Biochemist: The target is an ABM domain-containing protein from Sphingomonadales: MAFSFLSRFRIKGECEDEFLALAREMEVLAQQEPGTLHYKFFRLAEPGMFAVHESFVDQQADEAHMAYAHNRPLIARIVDCMDGAYERELLFDLEPHPKG

The starting nanobody, numbered sequentially along its chain, is: QVQLVESGGGLVQPGGSLRLSCAASGSNFIVFRSGWYRQAPGKQRELVAHIRSSGITDYADSVKGRFTISRDNAKNTVYLQMNSLKPEDTAVYYCNEKYWRPPGYGDTTGEMEESWGQGTQVTVSS

Folding the sequences together gives this model.
């Protein structure tokens, strides 16, 4: 049962190049994490707005992702680039059919 | 609920040195910027130094070359090494931590928050 979400946030204009480099590095590292199923950043249509789609085998795998020694400094630098709120929406598979 | 514990202040003669420490405790947070501020009697609190998670540092002109900020990420502790102290450095020194609290299970927002220490007195006099 995957733990998945889409997060949205704004990046300060002066930090955008740094953010993009950090995002690419995070995506590469995520490919090596055993409990991380998907990890990808996206640009949104509104200038300065970005998203990340994250999916983990469970919530504990998300916690492990954030606890990795290589990730914590990168996450901190990304957060320092952010302007305003970080909002996430949990995502659930369509199967089994929802009303479950 | 990030709590900050400052230590290392005291009385020292001009030309002396002190090392301030600020340890952050709590769970589920990521510090992204740390700093030291000071407030002398009758004056406003002013930035002394800050350090970003990237390692980039910035210092007030009055302390540049004499003070060094550093961070031990494993201990969640920021330090201020103060050398060549002058009477003008006399103040209460406060640590400041800016951190992100990721959403907990069921939450939809992460929070950027800020904590201050309670202050540690540094007195430079003969």
């Amino acid at each position: 049962m995957a733990f998945s979400f889409l997060s949205r946030f704004r990046i300060k204009g002066e930090c955008e190049d740094e953010f993009l480099a950090l995002a690419r590095e995070m995506e590469v590292l995520a490919q090596q994490e055993p409990g991380t199923l998907h990890y990808k950043f996206f640009r949104l249509a509104e200038p300065g707005m970005f998203a990340v789609h994250e999916s983990f085998v469970d919530q504990q795998a998300d916690e492990a992702h954030m606890a990795y020694a290589h990730n914590r400094p990168l996450i901190a630098r990304i957060v320092d680039c952010m302007d305003g709120a970080y909002e996430r929406e949990l995502l659930f598979d369509l199967e089994p059919h929802p009303k479950g | 609920q990030v709590q900050l514990v400052e230590s290392g202040g005291g009385l020292v003669q001009p030309g002396g040195s002190l090392r301030l420490s600020c340890a952050a405790s709590g769970s589920n947070f990521i510090v992204f910027r740390s700093g030291w501020y000071r407030q002398a009697p009758g004056k406003q609190r002013e930035l002394v130094a800050h350090i970003r998670s990237s390692g980039i540092t910035d210092y007030a002109d009055s302390v540049k070359g004499r003070f060094t900020i550093s961070r031990d990420n494993a201990k969640n502790t920021v330090y201020l090494q103060m050398n060549s102290l002058k009477p003008e450095d006399t103040a209460v020194y406060y640590c400041n931590e800016k951190y992100w609290r990721p959403p907990g299970y069921g939450d939809t927002t992460g929070e950027m928050e800020e904590s201050w220490g309670q202050g540690t007195q540094v007195t430079v006099s003969s």

Every structure and effect on binding here is a computed prediction, not a measurement.

What happens in the first round, with S54→G + G110→R?

Structural biologist: Predicted binding is weaker. In the binder's CDR2, glycine gives up serine's contact with target R77, and neighboring S53 loses its hydrogen bond to the R77 backbone. In CDR3, R110 keeps the backbone pairing with target Y86 and adds side-chain contact, but D107 stops bonding to target R88. New links, including a salt bridge from binder R52 to target E18, apparently don't compensate. The starting sequence remains the working design.

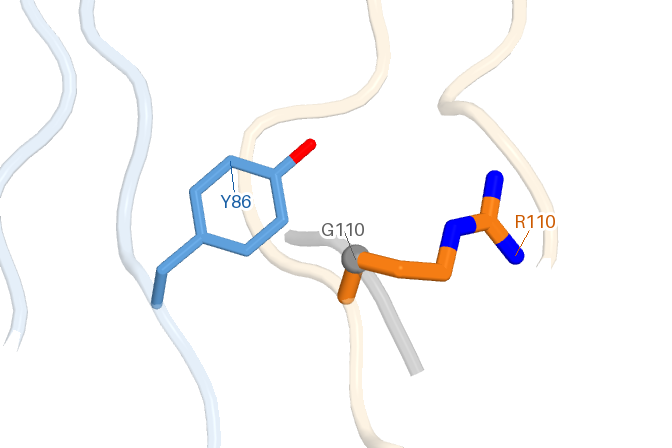
G110→R beside target Y86, with the old side chain gray, the new one orange and the target's residues blue. In every panel, a dashed line is a polar contact in that particular model; the discussion ignores those that don't recur across predictions.

Biochemist: What about I30→M + F32→P + G110→D?

Structural biologist: Predicted affinity falls sharply, and the nanobody can't be placed reliably. In CDR1, I30 and F32 normally cover a target helix at I75, A76, V79 and D80. Proline removes an aromatic ring and constrains the backbone, which could spoil that fit, though either other substitution may contribute.

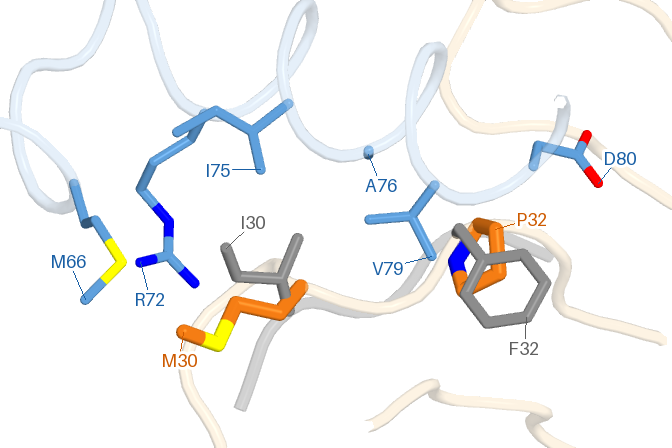
I30→M + F32→P overlaid on the earlier pose, with target M66, R72, I75, A76, V79 and D80.

Biochemist: And S54→F alone?

Structural biologist: It ranks far worse, with no dependable binding geometry. Serine sits against target R77, and I infer that a bulky, nonpolar ring is hard to accommodate there.

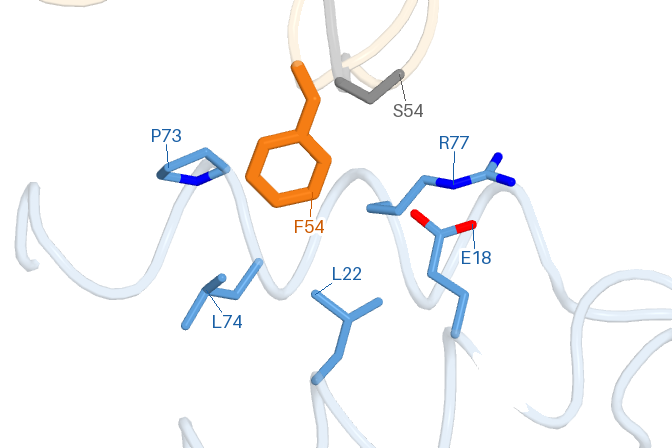
S54→F with target E18, L22, P73, L74 and R77.

Biochemist: How does S53→A fare next door?

Structural biologist: It is predicted to boost binding and enters the working design. Serine touches target A76 and hydrogen-bonds to the R77 backbone; alanine loses that bond but rests against both residues. A methyl group may suit this close approach to the helix better than a hydroxyl, which must shed water to bind.

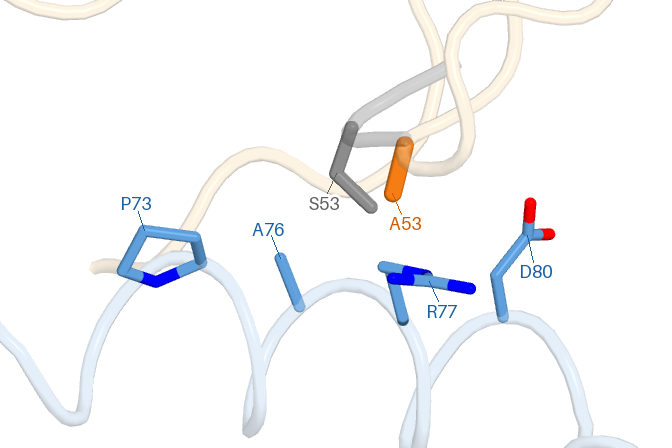
S53→A with target P73, A76, R77 and D80.

Biochemist: What does S54→N + Y105→G do on top of that?

Structural biologist: Predicted affinity rises, so both are carried forward. S54 only grazes target E18 and R77, whereas the longer asparagine hydrogen-bonds to E18 and lies against R77. Binder A53 also gains a backbone bond to target D80. In CDR3, glycine gives up tyrosine's contact with target Q59 and takes over G104's backbone bond to target R88. Better polar reach or a more pliable loop could explain the gain.

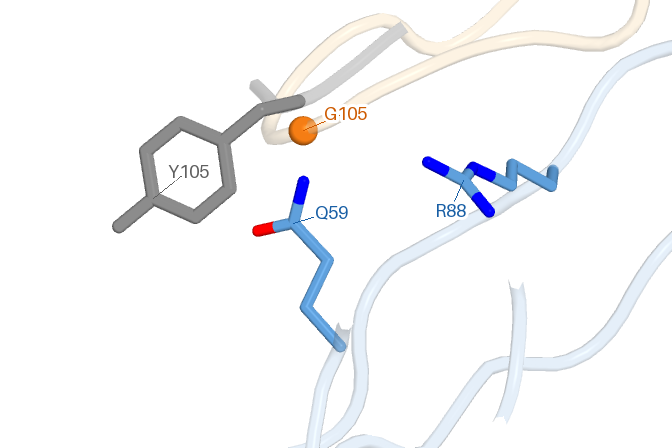
Y105→G with target Q59 and R88.

Biochemist: Next is W100→Y, one aromatic for another in CDR3.

Structural biologist: The calculation strongly disfavors it. Tryptophan spans target M66, I75, V79 and Y86, a largely hydrophobic patch. Tyrosine keeps V79 and Y86, even hydrogen-bonding to the latter, but no longer reaches M66 or I75. The backbone bonds from binder G105 to R88 and G110 to Y86 also disappear. The larger ring system probably both fills the patch and positions the loop.

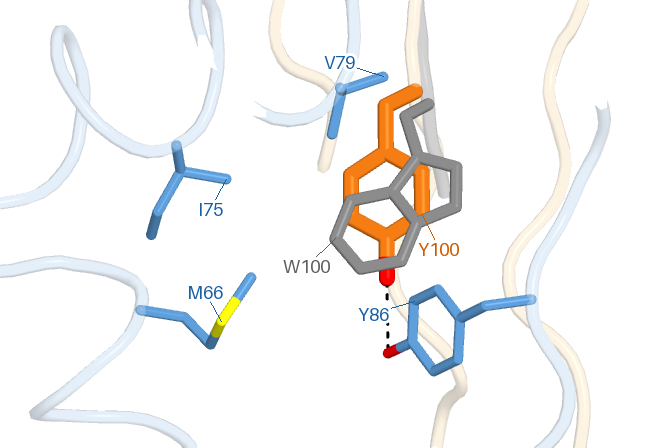
W100→Y with target M66, I75, V79 and Y86.

Biochemist: What comes of N54→S + T108→P + E111→S?

Structural biologist: That combination ranks worse. Serine 54 drops the bond to target E18. T108 pairs its backbone with R88 on the target's strand, and proline, which has no amide hydrogen, only brushes that residue. Binder G105, D107 and G110 lose their backbone bonds too, while S111 adds just a faint touch on target Y86. Disrupted strand pairing is a plausible cause, although the proline isn't tested alone.

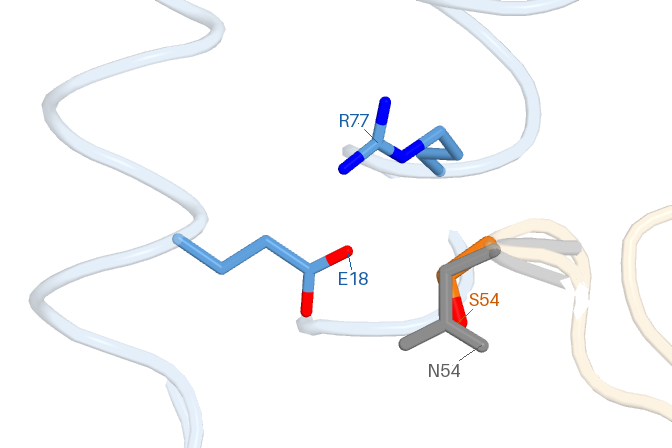
N54→S with target E18 and R77.

Biochemist: And F32→Y by itself?

Structural biologist: Predicted binding is essentially unchanged, so the working design keeps phenylalanine. Either ring lies across target A76, V79 and D80, and the added hydroxyl finds no new partner on the target.

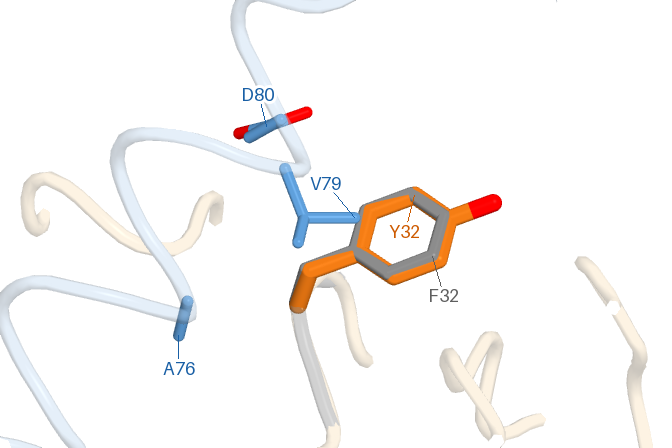
F32→Y with target A76, V79 and D80.

Biochemist: Suppose it comes as V31→I + F32→Y + R33→G.

Structural biologist: Then predicted binding is much weaker, and the pose becomes uncertain. Tyrosine is tolerated alone, which points toward its neighbors. V31 hardly reaches target A76, while R33 forms a salt bridge with target D80, despite lying near the target's positive K12. Glycine removes that side chain and may loosen CDR1, but I can't separate its effect from isoleucine's.

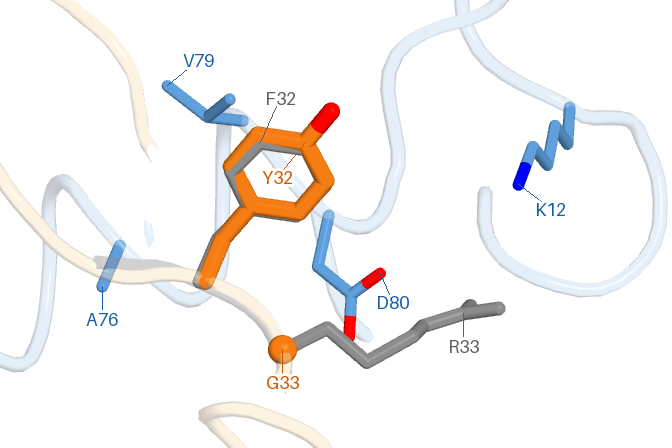
F32→Y + R33→G overlaid on the earlier pose, with target K12, A76, V79 and D80.

Biochemist: Back in CDR3, how does G105→R + D107→N do?

Structural biologist: Predicted affinity falls. Arginine contacts target Q59, as the original tyrosine does, and the backbone bond to target R88 shifts back to binder G104. N107 keeps aspartate's backbone bond to R88. The contacts don't clearly explain the decline, though more positive charge near that arginine, or lost glycine flexibility, might.

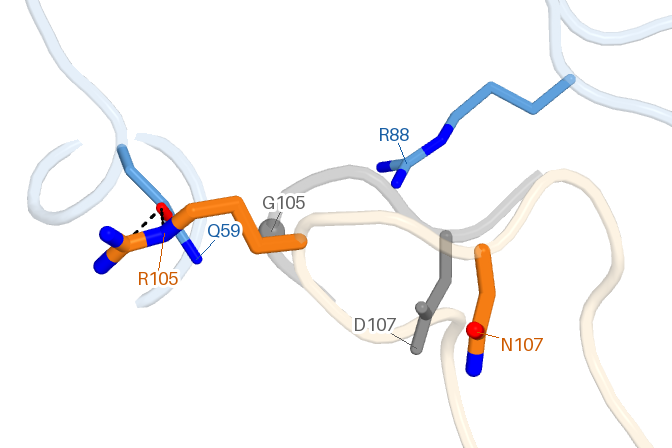
G105→R + D107→N with target Q59 and R88.

Biochemist: What is the result for F32→Y + W100→Q + P103→L?

Structural biologist: The calculation ranks it far lower and finds no convincing arrangement. Glutamine puts a smaller, polar group where tryptophan covers the hydrophobic patch. Leucine replaces a rigid proline that nestles against target Y86 and R88. Given the tyrosine result at 100, I suspect the missing tryptophan, but losing P103 may matter too.

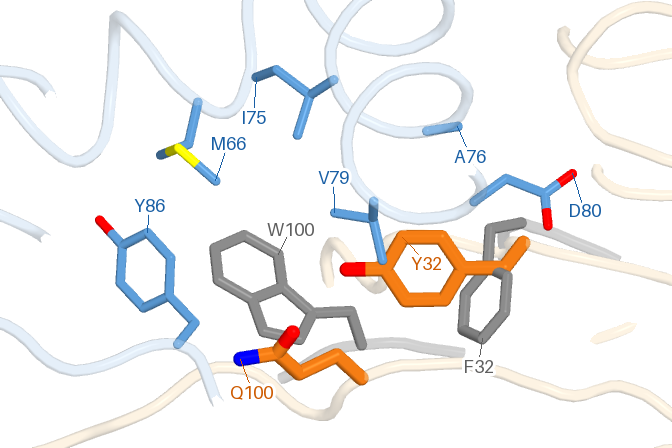
F32→Y + W100→Q overlaid on the earlier pose, with target M66, I75, A76, V79, D80 and Y86.

Biochemist: How about I30→L + D107→P?

Structural biologist: The pair is predicted to diminish binding greatly, leaving the docking unresolved. Leucine branches differently from the isoleucine that fits against target I75 and A76. Proline restricts the backbone where D107 bonds to target R88. Either change of shape could be responsible.

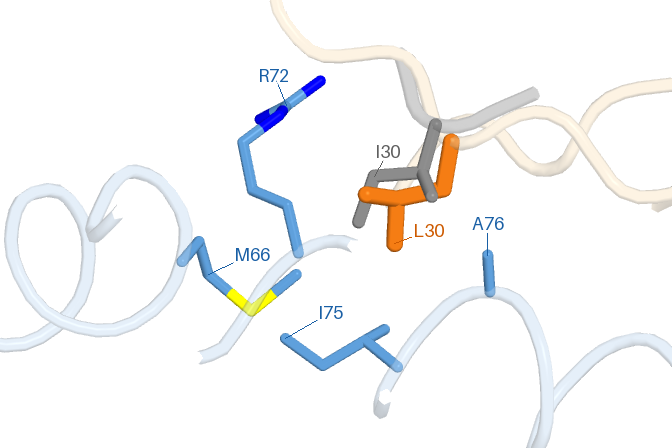
I30→L overlaid on the earlier pose, with target M66, R72, I75 and A76.

Biochemist: And N54→T + W100→R + P102→Q?

Structural biologist: Predicted affinity drops steeply, again without a trustworthy pose. Threonine replaces the asparagine that reaches target E18, arginine brings charge to tryptophan's hydrophobic site, and glutamine replaces the proline resting on target M66. Making this part of CDR3 polar probably suits the surface poorly, though the effects are entangled.

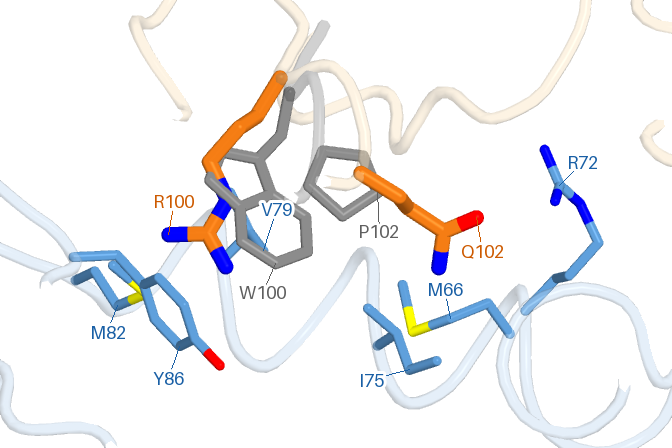
W100→R + P102→Q overlaid on the earlier pose, with target M66, R72, I75, V79, M82 and Y86.

Biochemist: Where does F32→I + G104→H land?

Structural biologist: It ranks worse than the working design. Glycine 104 only skims target R88, and histidine adds hydrogen bonds to target Q59 and E63. However, isoleucine 32 loses the ring's contact with target A76, and both R33's salt bridge and A53's backbone bond to target D80 vanish. A poorer fit on the helix seems to outweigh the new bonds.

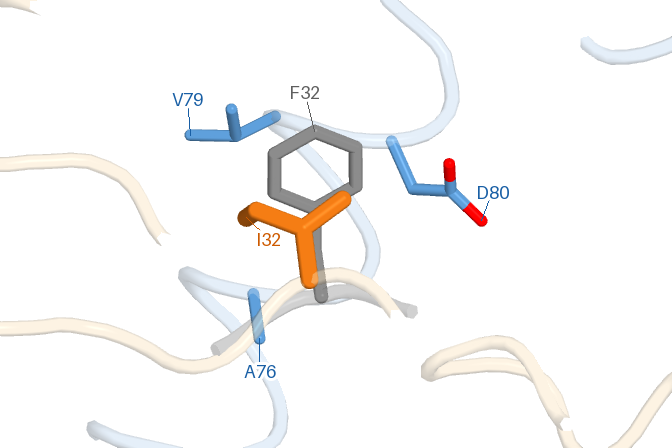
F32→I with target A76, V79 and D80.

Biochemist: What happens with F32→Y + R33→I + M112→K?

Structural biologist: Predicted binding is stronger, and all three join the working design. Y32 keeps phenylalanine's contacts. Isoleucine 33 trades the salt bridge for simple contact with target D80 and removes a positive charge near target K12. In CDR3, methionine 112 rests on target M82; lysine instead lies along V79 and hydrogen-bonds to the backbones of V79 and M82, though it too approaches K12. Binder W100 gains contact with M82, while A53 lets go of D80 and N54 of E18.

Since Y32 is neutral alone, the gain probably comes from 33, 112 or both. Lysine's amine may suit exposed backbone carbonyls near the helix end.

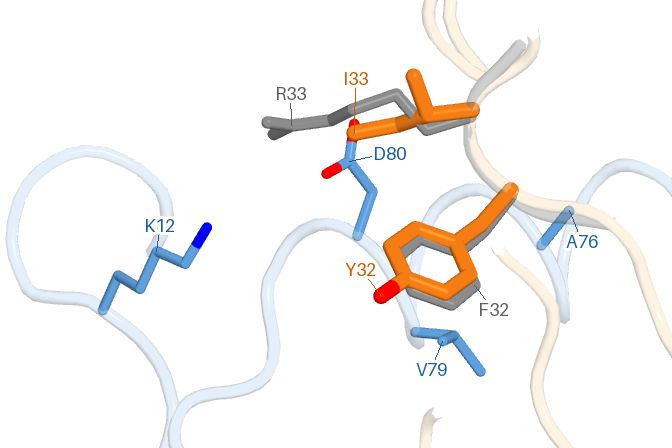
F32→Y + R33→I with target K12, A76, V79 and D80.

Biochemist: And F29→V + G104→R + E113→Y?

Structural biologist: The ranking is about level, so these aren't kept. Binder position 29 bonds to target R72 through its backbone, which valine preserves, and neither residue at 113 makes lasting target contact. R104 adds a salt bridge to target E63 where glycine has no steady partner, and G105 and D107 regain backbone bonds to R88. But W100 loses contact with target I75, so gains and losses may cancel.

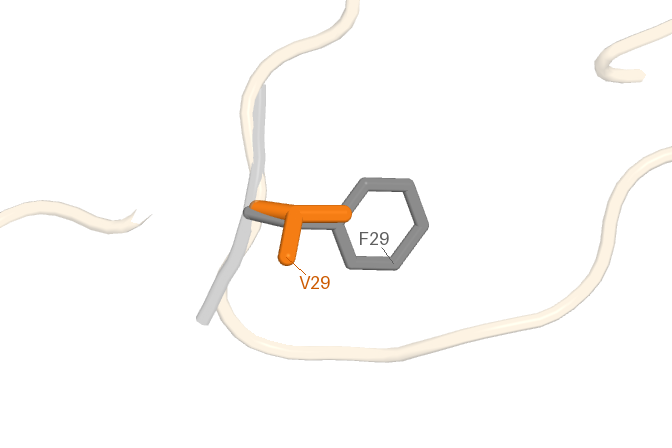
F29→V, with no target residue close enough to be drawn.

Biochemist: Which design comes out best overall?

Structural biologist: The one carrying F32→Y + R33→I + S53→A + S54→N + Y105→G + M112→K. It ranks far better than the start, and its interface is confidently predicted.

Its sequence is: QVQLVESGGGLVQPGGSLRLSCAASGSNFIVYISGWYRQAPGKQRELVAHIRANGITDYADSVKGRFTISRDNAKNTVYLQMNSLKPEDTAVYYCNEKYWRPPGGGDTTGEKEESWGQGTQVTVSS

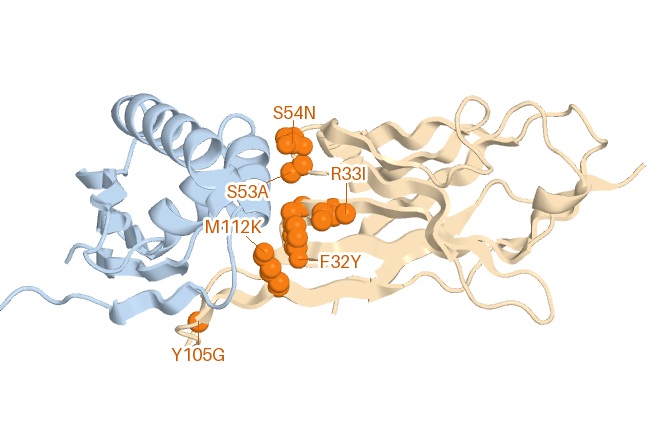
The whole final complex, with the target pale blue, the binder pale orange and side chains that differ from the start as orange spheres.

Biochemist: So what does this target want from a binder?

Structural biologist: The predictions favor hydrophobic coverage of its helix and the adjoining patch. That means tryptophan at binder position 100 against target I75, V79, M82 and Y86, an aromatic ring at 32, and alanine at 53. I30, P102 and P103 complete this surface, though they are only ever changed alongside other residues.

Along the target's strand, the predictions favor a CDR3 backbone free to pair, T108 with R88 and G110 with Y86, and the best design has glycine at 105. Near the helix end, I33 and K112 are favored together, with binder R52 supplying a salt bridge to target D80. A modest polar side chain such as asparagine suits 54, beside target R77.

The calculations argue against replacing W100 or putting a bulky ring at 54 and, less certainly, against prolines at 32, 107 or 108. Extra hydrogen bonds and salt bridges bring no predicted gain in the variants that also give up hydrophobic contact at 32 or 100.